The target is a YolD-like family protein from Paracholeplasma: MSKYVDRGIIKWSPFDGLAGFNDMFTELRNRLTRMDKPILLDDRLEELDLALQNASENNQQVLIEYYYDGHVRYTEGTILKIDRIHHRILMDTKQTLGIEDILNIHEIQAE

The starting binder is a nanobody, numbered sequentially rather than by an antibody scheme: QVQLQESGGGLVQPGGSLRLSCAASGTSSKSYLLGWYRQAPGKERELVASISDGGRANYAESVEGRFTISRDNVKNTLYLQMNSLKPEDTAMYYCRDIISNSWGQGTQVTVSS

Co-folded model of the target and the binder:
């Protein structure tokens, strides 16, 4: 495992109060749970692209699984625009996602 | 059809703790993402935390480090451990099976002296 000596527990006061302890513990957990970006094969990427297009055209409520900063994140909404020039999508929540960061898409059931 | 029922809410002093539970019944073998949401009076419902079927949790910035989401797939139960509670955590808390778009009825959490 690569070192996090720049944030090693020895350099911090682990008992400097309840708030400081919780913050340090949370940051350590985040560093320990980081993962590399999953690699998707070309066939999978084409499947995702078609699913994104269909969801956008049908105004489907979707759950999108995406990679962000070492973690898998989720966002839900409808896709307002697919920007093929800049390779990103715009959600109805105003969030933008790079298409290359999208790992999966699920339809959310109505009502 | 998934049925969800929350419990564990109540009145607590600032700095206190509560543990919310959400019991799921019905067919939920594909619960890919479960979540806790909250709605304070006059505000929109917001996501507090979510947890995937593999156990990966995500948290709103306002609760990171204070709240812990967990799930028990044997009991079909979702939990939210809430520590270091603040008055701004006062809200109705709802559990949701996100893909099936199924909501519970909610449980009230009130943080007040």
């Amino acid at each position: 495992m690569s070192k996090y000596v720049d944030r090693g527990i020895i350099k911090w006061s682990p008992f400097d109060g309840l708030a400081g302890f919780n913050d340090m513990f949370t940051e350590l957990r985040n560093r320990l749970t980081r993962m590399d970006k999953p690699i998707l094969l070309d066939d999978r990427l084409e499947e995702l692209d078609l699913a994104l297009q269909n969801a956008s055209e049908n105004n489907q409520q979707v759950l999108i699984e995406y990679y962000y900063d070492g973690h898998v994140r989720y966002t839900e909404g409808t896709i307002l625009k697919i920007d093929r020039i800049h390779h990103r999508i715009l959600m109805d929540t105003k969030q933008t996602l790079g298409i290359e960061d999208i790992l999966n898409i699920h339809e959310i059931q109505a009502e | 059809q998934v049925q969800l029922q929350e419990s564990g809410g109540g009145l607590v002093q600032p700095g206190g703790s509560l543990r919310l539970s959400c019991a799921a019944s019905g067919t939920s073998s594909k619960s890919y993402l479960l979540g806790w949401y909250r709605q304070a009076p006059g505000k929109e419902r917001e996501l507090v935390a979510s947890i995937s079927d593999g156990g990966r949790a995500n948290y709103a910035e306002s609760v990171e480090g204070r709240f812990t989401i967990s799930r028990d797939n044997v009991k079909n139960t979702l939990y939210l451990q809430m520590n270091s509670l603040k008055p701004e955590d006062t809200a109705m808390y709802y559990c949701r099976d996100i893909i099936s778009n199924s909501w519970g009825q909610g449980t009230q959490v009130t943080v007040s002296s």

The site lies mainly on the target's strands, where L63, Y74 and H106 offer a packing surface near the acidic E76. The binder's CDR1 meets target L63 and Y74, CDR2 meets V72 and R73, and CDR3 reaches from E76 across L63 and H106 to the loop bearing I108 and Q109. All structures and binding effects here are computed estimates awaiting experimental confirmation.

## Mutant 1: N101S

In CDR3, binder N101 rests against target I108 and hydrogen-bonds to the backbone of Q109. Predicted affinity after N101S is sharply reduced, and no reliable binding pose emerges. Serine can also form hydrogen bonds, but is probably too short to replace the amide here.

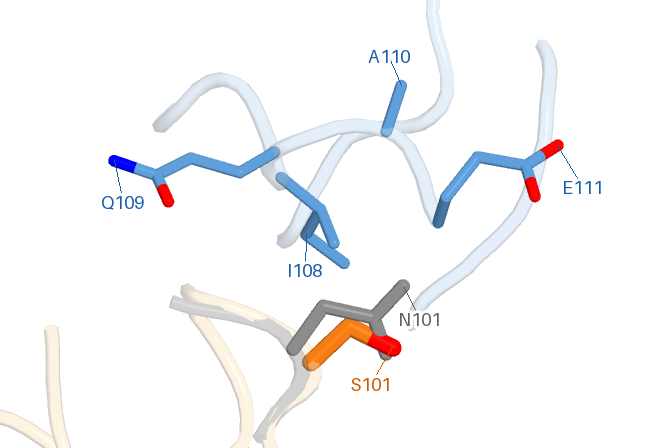
N101S overlaid on the earlier pose, with the old side chain gray, the new one orange, and target I108, Q109, A110 and E111 blue. Each close-up shows one of several predicted models, with close polar atoms joined by dashes; the description keeps to bonds found in a majority of the models.

## Mutant 2: L33F+S52M+R56P+I99E

Binder L33 contacts target L63 and Y74, S52 grazes Y74, and R56 leans on V72. Binder I99 lies against target L63 and H106 and shares a backbone hydrogen bond with Q109. Swap in L33F+S52M+R56P+I99E and the nanobody is predicted to bind far more weakly, with no dependable pose. Placing a charge against the nonpolar L63 is one plausible cost.

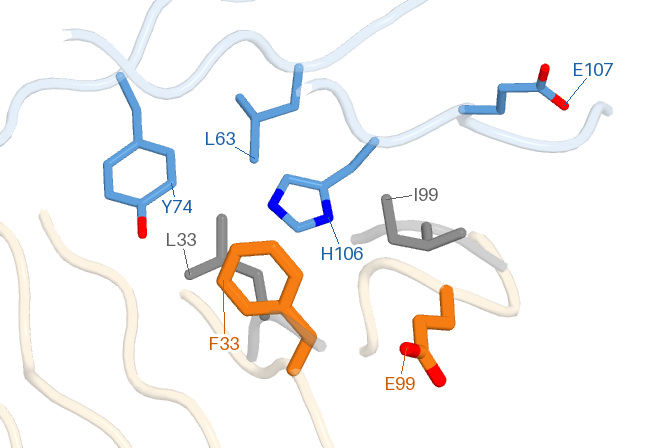
L33F and I99E with target L63, Y74, H106 and E107.

## Mutant 3: S52M+I99Q+S100Q

These swaps replace the binder's well-packed I99, along with S52 and S100, which skim target Y74 and Q109 respectively. The modelled complex is much looser than the starting one, and its geometry is uncertain. Glutamine is neutral, so polarity at position 99 may be harmful even without charge, although the other swaps could contribute.

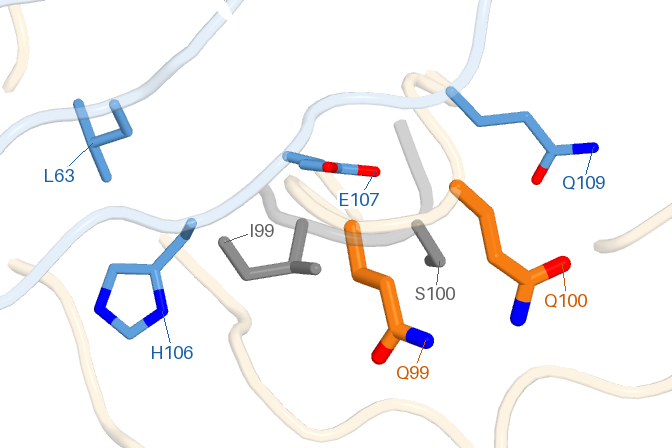
I99Q and S100Q with target L63, H106, E107 and Q109.

## Mutant 4: S52I+I99Y+N101K

Binder I99 and N101 both hold the backbone of target Q109, while S52 sits at the edge of Y74. When S52I+I99Y+N101K is introduced, predicted binding is greatly weakened. The binder cannot be placed reliably, perhaps because tyrosine crowds position 99 and lysine cannot reproduce the amide's hydrogen bonding.

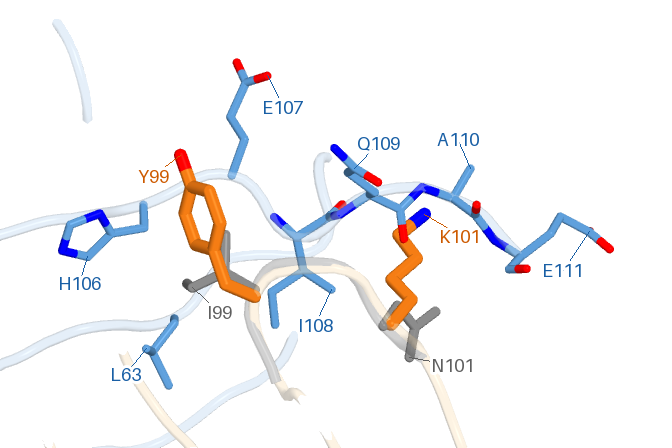
I99Y and N101K overlaid on the earlier pose, with target L63 and H106 through E111.

## Mutant 5: L33W+R96H+I99Y+N101D

Binder R96 forms a salt bridge with target E76, L33 and I99 share L63, and N101 bonds to Q109. Computed affinity after these swaps stands far below that of the starting design, with no convincing pose. Histidine is short and mostly neutral, and aspartate lacks asparagine's hydrogen-bond donor, so both polar links are probably compromised.

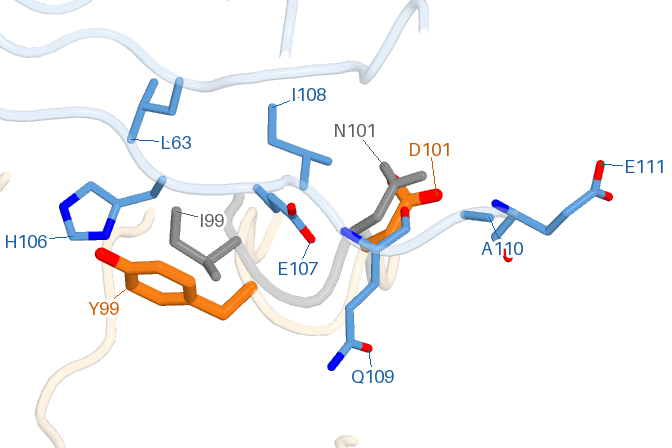
I99Y and N101D overlaid on the earlier pose, with target L63 and H106 through E111.

## Mutant 6: S31N+S52T+R56N+S100R

Binder R56 touches target V72, whereas the three serines make little or no contact. In this mutant, the predicted bond with the target is much weaker. The new residues engage marginally at most, binder N58 loses its hydrogen bond to target V72, and binder I98 leaves L63. Peripheral swaps can apparently disturb central packing.

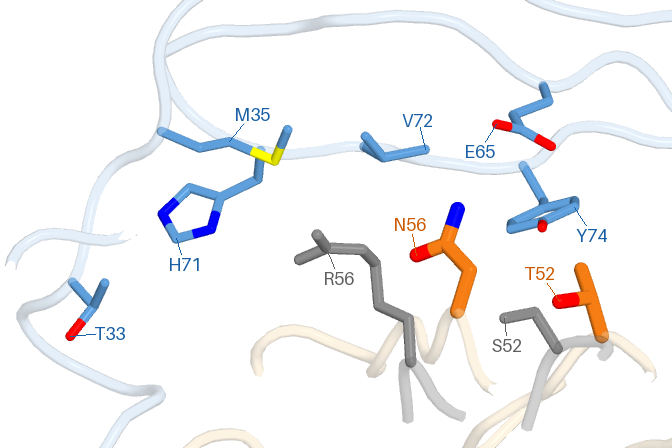
R56N and S52T with target residues including E65, H71, V72 and Y74.

## Mutant 7: R56L

Only binder R56, the CDR2 residue against target V72, changes here. Predicted affinity after R56L is improved, making this the best design so far.

L56 has no lasting contact, and binder N58 loses its bond to the V72 backbone, but binder Y32 now packs against target Y74. The benefit may therefore be indirect, since contacts at position 56 do not explain it.

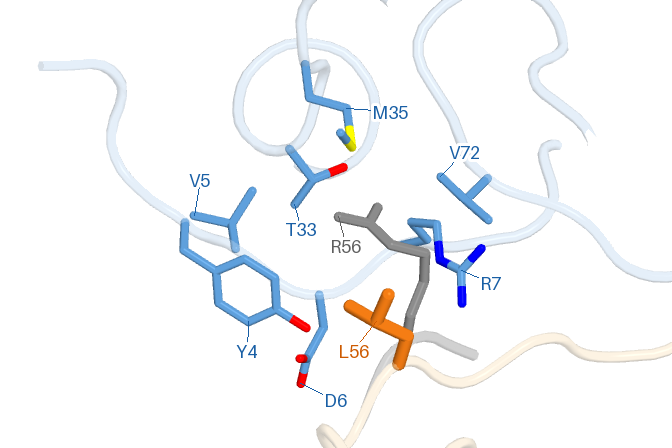
R56L with target residues including R7, T33, M35 and V72.

## Mutant 8: S52L+Y59F+S100T

Binder S52 and S100 brush target Y74 and Q109, and Y59 has no regular partner. With these swaps, the nanobody ends up a weaker predicted binder than the best design so far.

In a shifted pose, binder L52, N58 and the L56 backbone all engage target Y74. However, binder Y32 loses L63 and Y74, and I98 loses L63, which probably outweighs the gains.

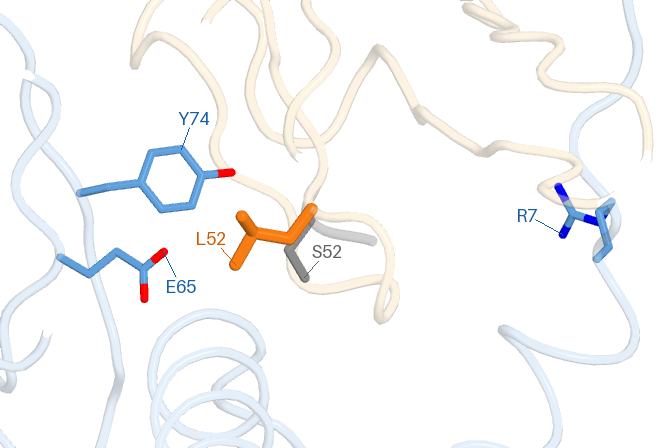
S52L with target R7, E65 and Y74.

## Mutant 9: S100R

Binder S100 makes only glancing contact with target Q109. The complex bearing S100R is predicted to be about as tight as before, and the swap is not kept. The pose moves, but arginine also merely grazes Q109, apparently finding no partner for its charge.

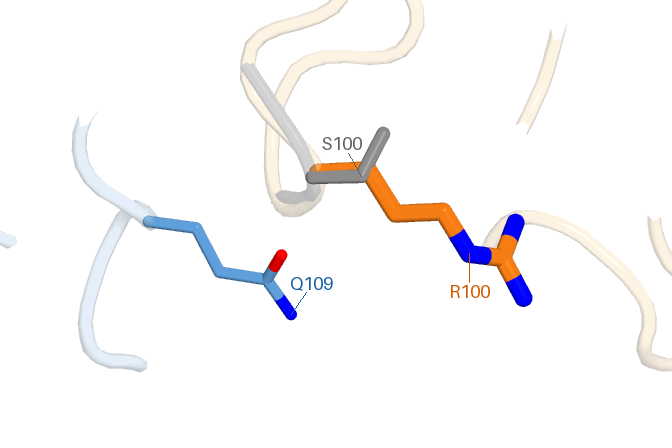
S100R with target Q109.

## Mutant 10: Y59F+R96D+S100G

Of these binder positions, only R96 is firmly engaged, through its salt bridge to target E76. When Y59F+R96D+S100G is introduced, modelled binding is severely weakened and no clear pose remains. Aspartate would face a like charge, making repulsion a likely cause, and glycine may also loosen CDR3.

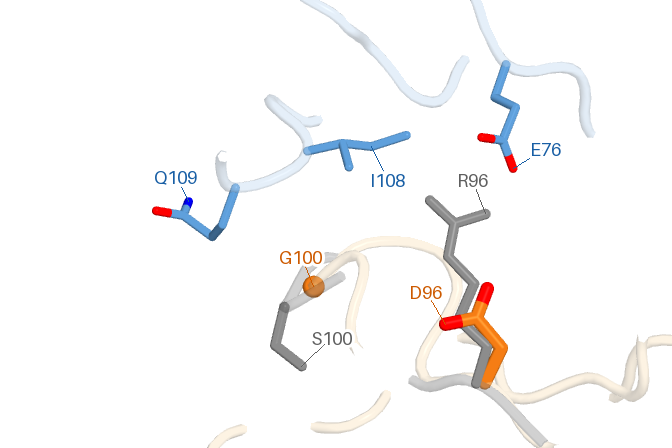
R96D and S100G overlaid on the earlier pose, with target E76, I108 and Q109.

## Mutant 11: S52T+N58D+I99L

Binder S52 and N58 skim the target strand around Y74, while I99 sits against L63 and H106. Predicted affinity after S52T+N58D+I99L stands above that of the best design so far, and all three swaps join R56L.

L99 preserves the packing and backbone bond of its isomer, T52 settles against target Y74, and D58 has no stable contact. As the pose shifts, binder D53 hydrogen-bonds to target Y74 and L56 gains H71 and R73, while binder Y32 loses its bond to E65 and L33 leaves L63. A better-seated CDR2 may explain the gain, but no single swap can be credited.

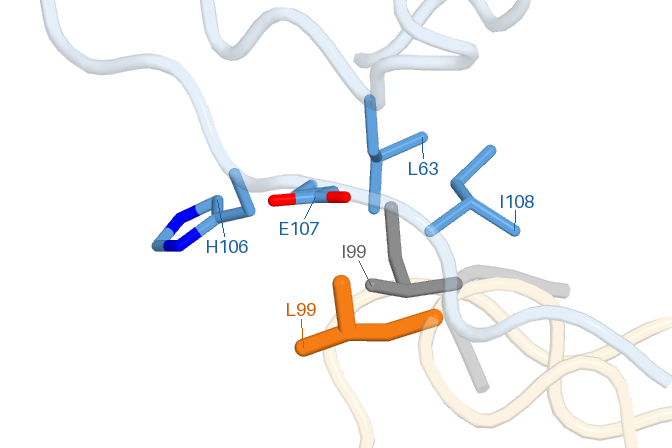
I99L with target L63, H106, E107 and I108, the old binder overlaid on the new pose.

## Mutant 12: Y32F+L56I+S100R

Binder Y32 now lies against target L63, Y74 and H106, and L56 against target N30, H71 and R73; S100 still skims Q109. In this mutant, the computed association is weaker.

F32 keeps only Y74 and H106, and I56 disengages. Binder D53 and I98 lose contacts while L33, Y37 and D58 gain them. The tyrosine hydroxyl or leucine's branching may matter, conservative though both swaps look.

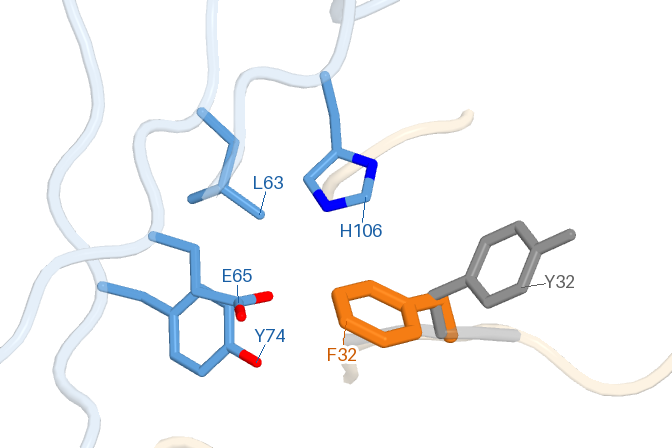
Y32F with target L63, E65, Y74 and H106, the old binder overlaid on the new pose.

## Mutant 13: S100R

Binder S100, at the fringe of target Q109, is swapped alone again, now in the background of mutant 11. Predicted affinity after S100R is greatly reduced.

R100 itself gains nothing, but the pose changes. Binder Y32 trades packing on target L63 and Y74 for a hydrogen bond to E65, and D53 loses Y74, although L33 gains L63 and L56 gains V72. The contrast with mutant 9 suggests that this swap's effect depends on the surrounding sequence.

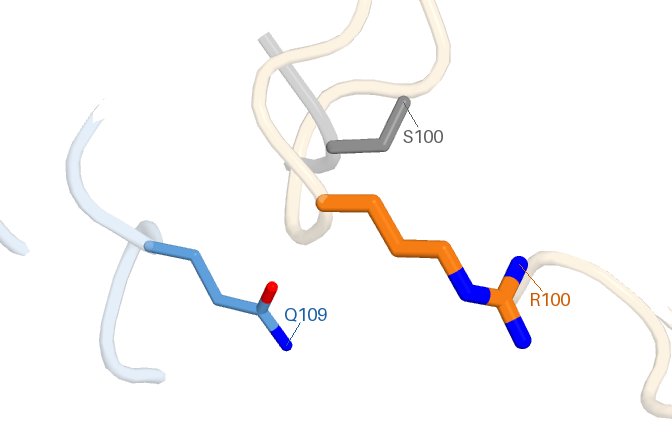
S100R beside target Q109.

## Mutant 14: Y32R+L33M+G55P

Binder Y32 covers target L63, Y74 and H106, L33 touches Y74, and G55 grazes R29. Swap in Y32R+L33M+G55P and the expected result is a far weaker binder.

M33 spans L63, Y74 and H106, but R32 hardly reaches H106, and binder D53 and L56 lose their strand contacts. Removing the aromatic ring or constraining CDR2 with proline could each be responsible.

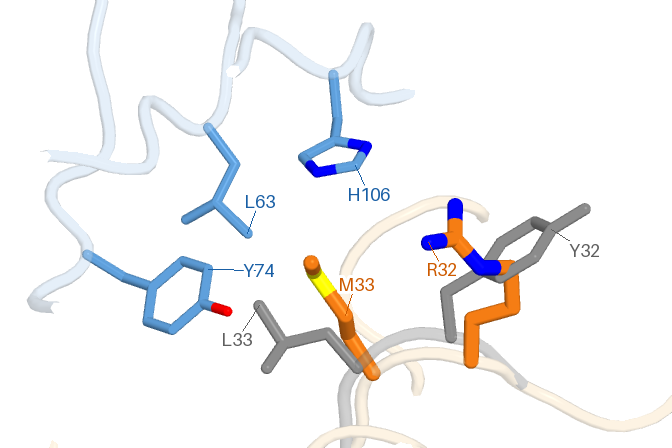
L33M and Y32R with target L63, Y74 and H106, the old binder overlaid on the new pose.

## Mutant 15: L56N+D58N+I98M+S100R

Binder L56 contacts target N30, H71 and R73, and I98 contacts L63 and E76; D58 and S100 are largely unengaged. The complex bearing these swaps is predicted to be much looser.

M98 retains L63 and N58 reaches Y74, but N56 detaches, and binder Y32 and T52 both lose target Y74. A polar side chain at 56 may fail to seat CDR2, though S100R alone is already costly in this background.

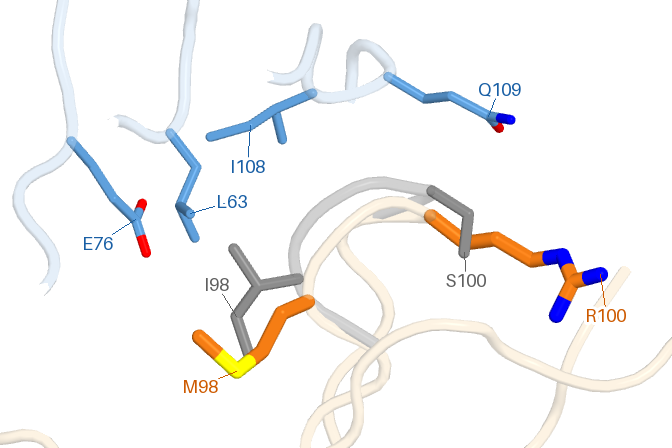
I98M and S100R with target L63, E76, I108 and Q109.

## Mutant 16: Y32T+L56Y+R96N

Each CDR changes here: binder Y32 lies on the target's L63 and Y74 patch, L56 lies by H71 and R73, and R96 pairs with E76. When the swaps are introduced, predicted binding falls steeply, leaving no trustworthy pose. Losing both aromatic packing and the salt bridge is a likely explanation.

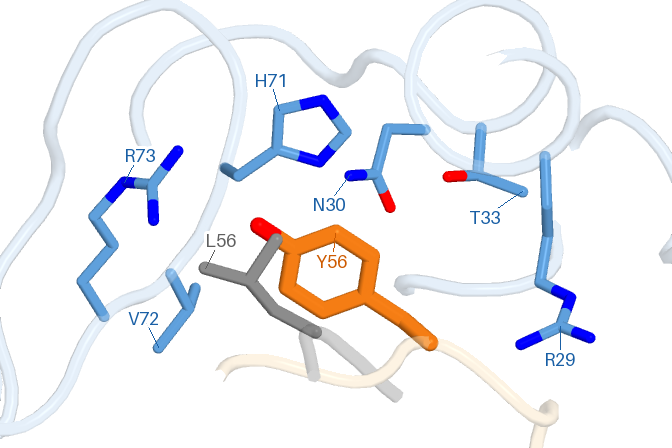
L56Y with target R29, N30, T33, H71, V72 and R73.

## Mutant 17: Y32E

This swap isolates binder Y32, whose side chain meets target L63, Y74 and H106. Computed affinity after Y32E stands far below that of the best design so far.

E32 finds no steady partner, binder T52 and D53 lose target Y74, and L56 loses H71. The tyrosine seems to support the pose in which CDR2 engages, a role that a flexible, charged side chain does not fill.

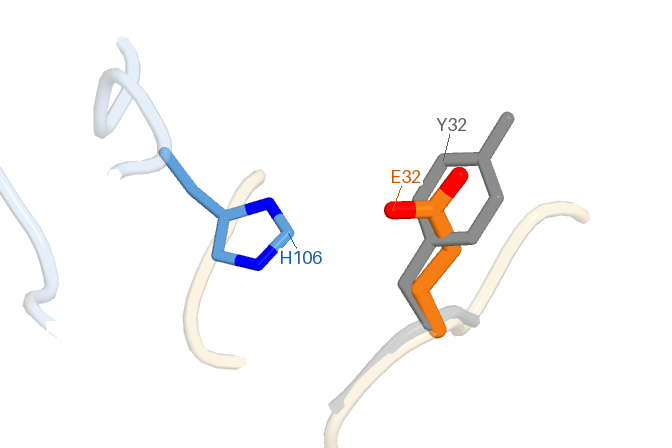
Y32E with target H106, the old binder overlaid on the new pose.

## Mutant 18: Y32S+L56E+R96E+N101R

Binder Y32 and L56 pack along the target's strands, R96 pairs with E76, and N101 holds the Q109 backbone. In this mutant, predicted binding is far weaker and the pose is unresolved. Charge reversal opposite E76 probably compounds the loss of packing.

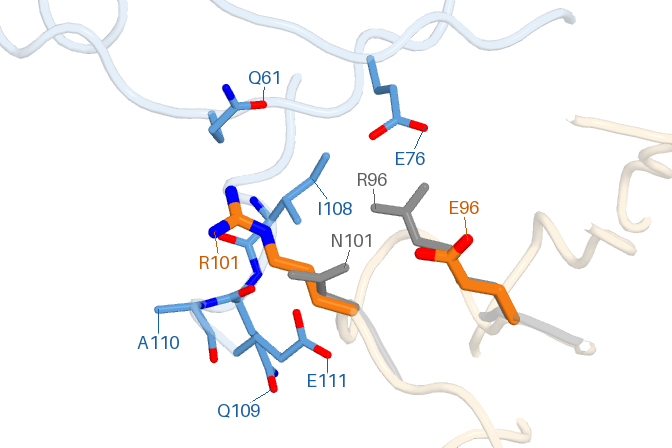
N101R and R96E overlaid on the earlier pose, with target Q61, E76 and I108 through E111.

## Mutant 19: K30P+S31A+L33M+S100R

Binder K30 and S31 have no persistent contacts, L33 rests on target Y74, and S100 skims Q109. Predicted affinity after these swaps is improved over mutant 11, and all four are kept.

M33 bridges target L63 and Y74, while P30, A31 and R100 add no contacts. Binder Y32 leaves L63 but hydrogen-bonds to E65 and Y74, D53 loses Y74, and L56 exchanges H71 for V72. Flexible methionine may fit the patch while proline steadies CDR1. Yet L33M and S100R both occur in losing mutants, so the credit belongs to the combination.

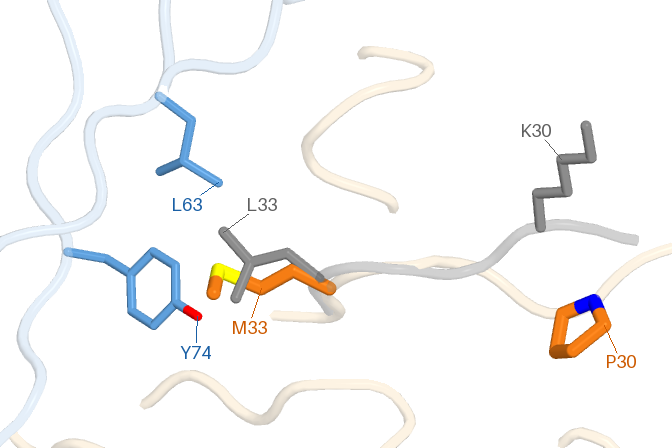
L33M and K30P with target L63 and Y74, the old binder overlaid on the new pose.

## What the target wants

The best design overall is mutant 19, which carries K30P+S31A+L33M+S52T+R56L+N58D+I99L+S100R and is predicted to bind far better than the start: QVQLQESGGGLVQPGGSLRLSCAASGTSSPAYMLGWYRQAPGKERELVASITDGGLADYAESVEGRFTISRDNVKNTLYLQMNSLKPEDTAMYYCRDILRNSWGQGTQVTVSS

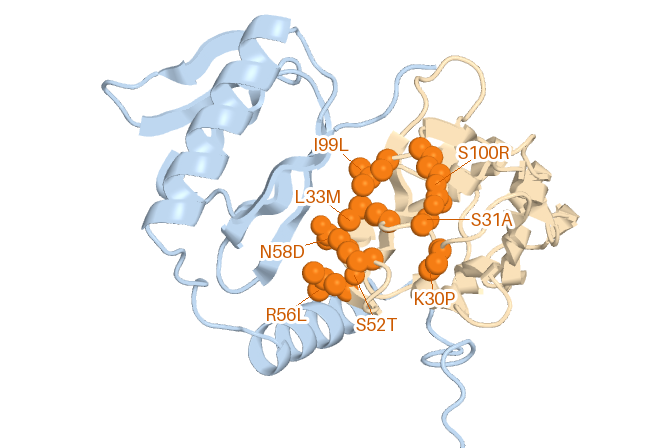
The final complex, with the target pale blue, the binder pale orange, and side chains that differ from the start as orange spheres.

The predictions favor a binder that covers target L63, Y74 and H106 with aromatic and medium-sized, largely nonpolar side chains. In the confidently modelled final interface, these are Y32, M33, T52, I98 and L99, with L56 on target V72. Tyrosine suits position 32 by offering both a ring and a hydroxyl, while position 99 accepts leucine or isoleucine.

Around that patch, the predictions favor matched polar partners. Binder R96 forms a salt bridge and Y37 a hydrogen bond with target E76, and binder D58 pairs with R73. The L99 backbone and N101 hydrogen-bond to the backbone of target Q109, while the binder's framework residue E64 rests on target T26.

The predictions disfavor serine at 101 and glutamate at 32, each tested alone. Every combination that replaces R96, or puts a polar or aromatic residue at 99, also fares poorly. Even a lightly engaged position such as 100 needs reassessing whenever the rest of the binder changes.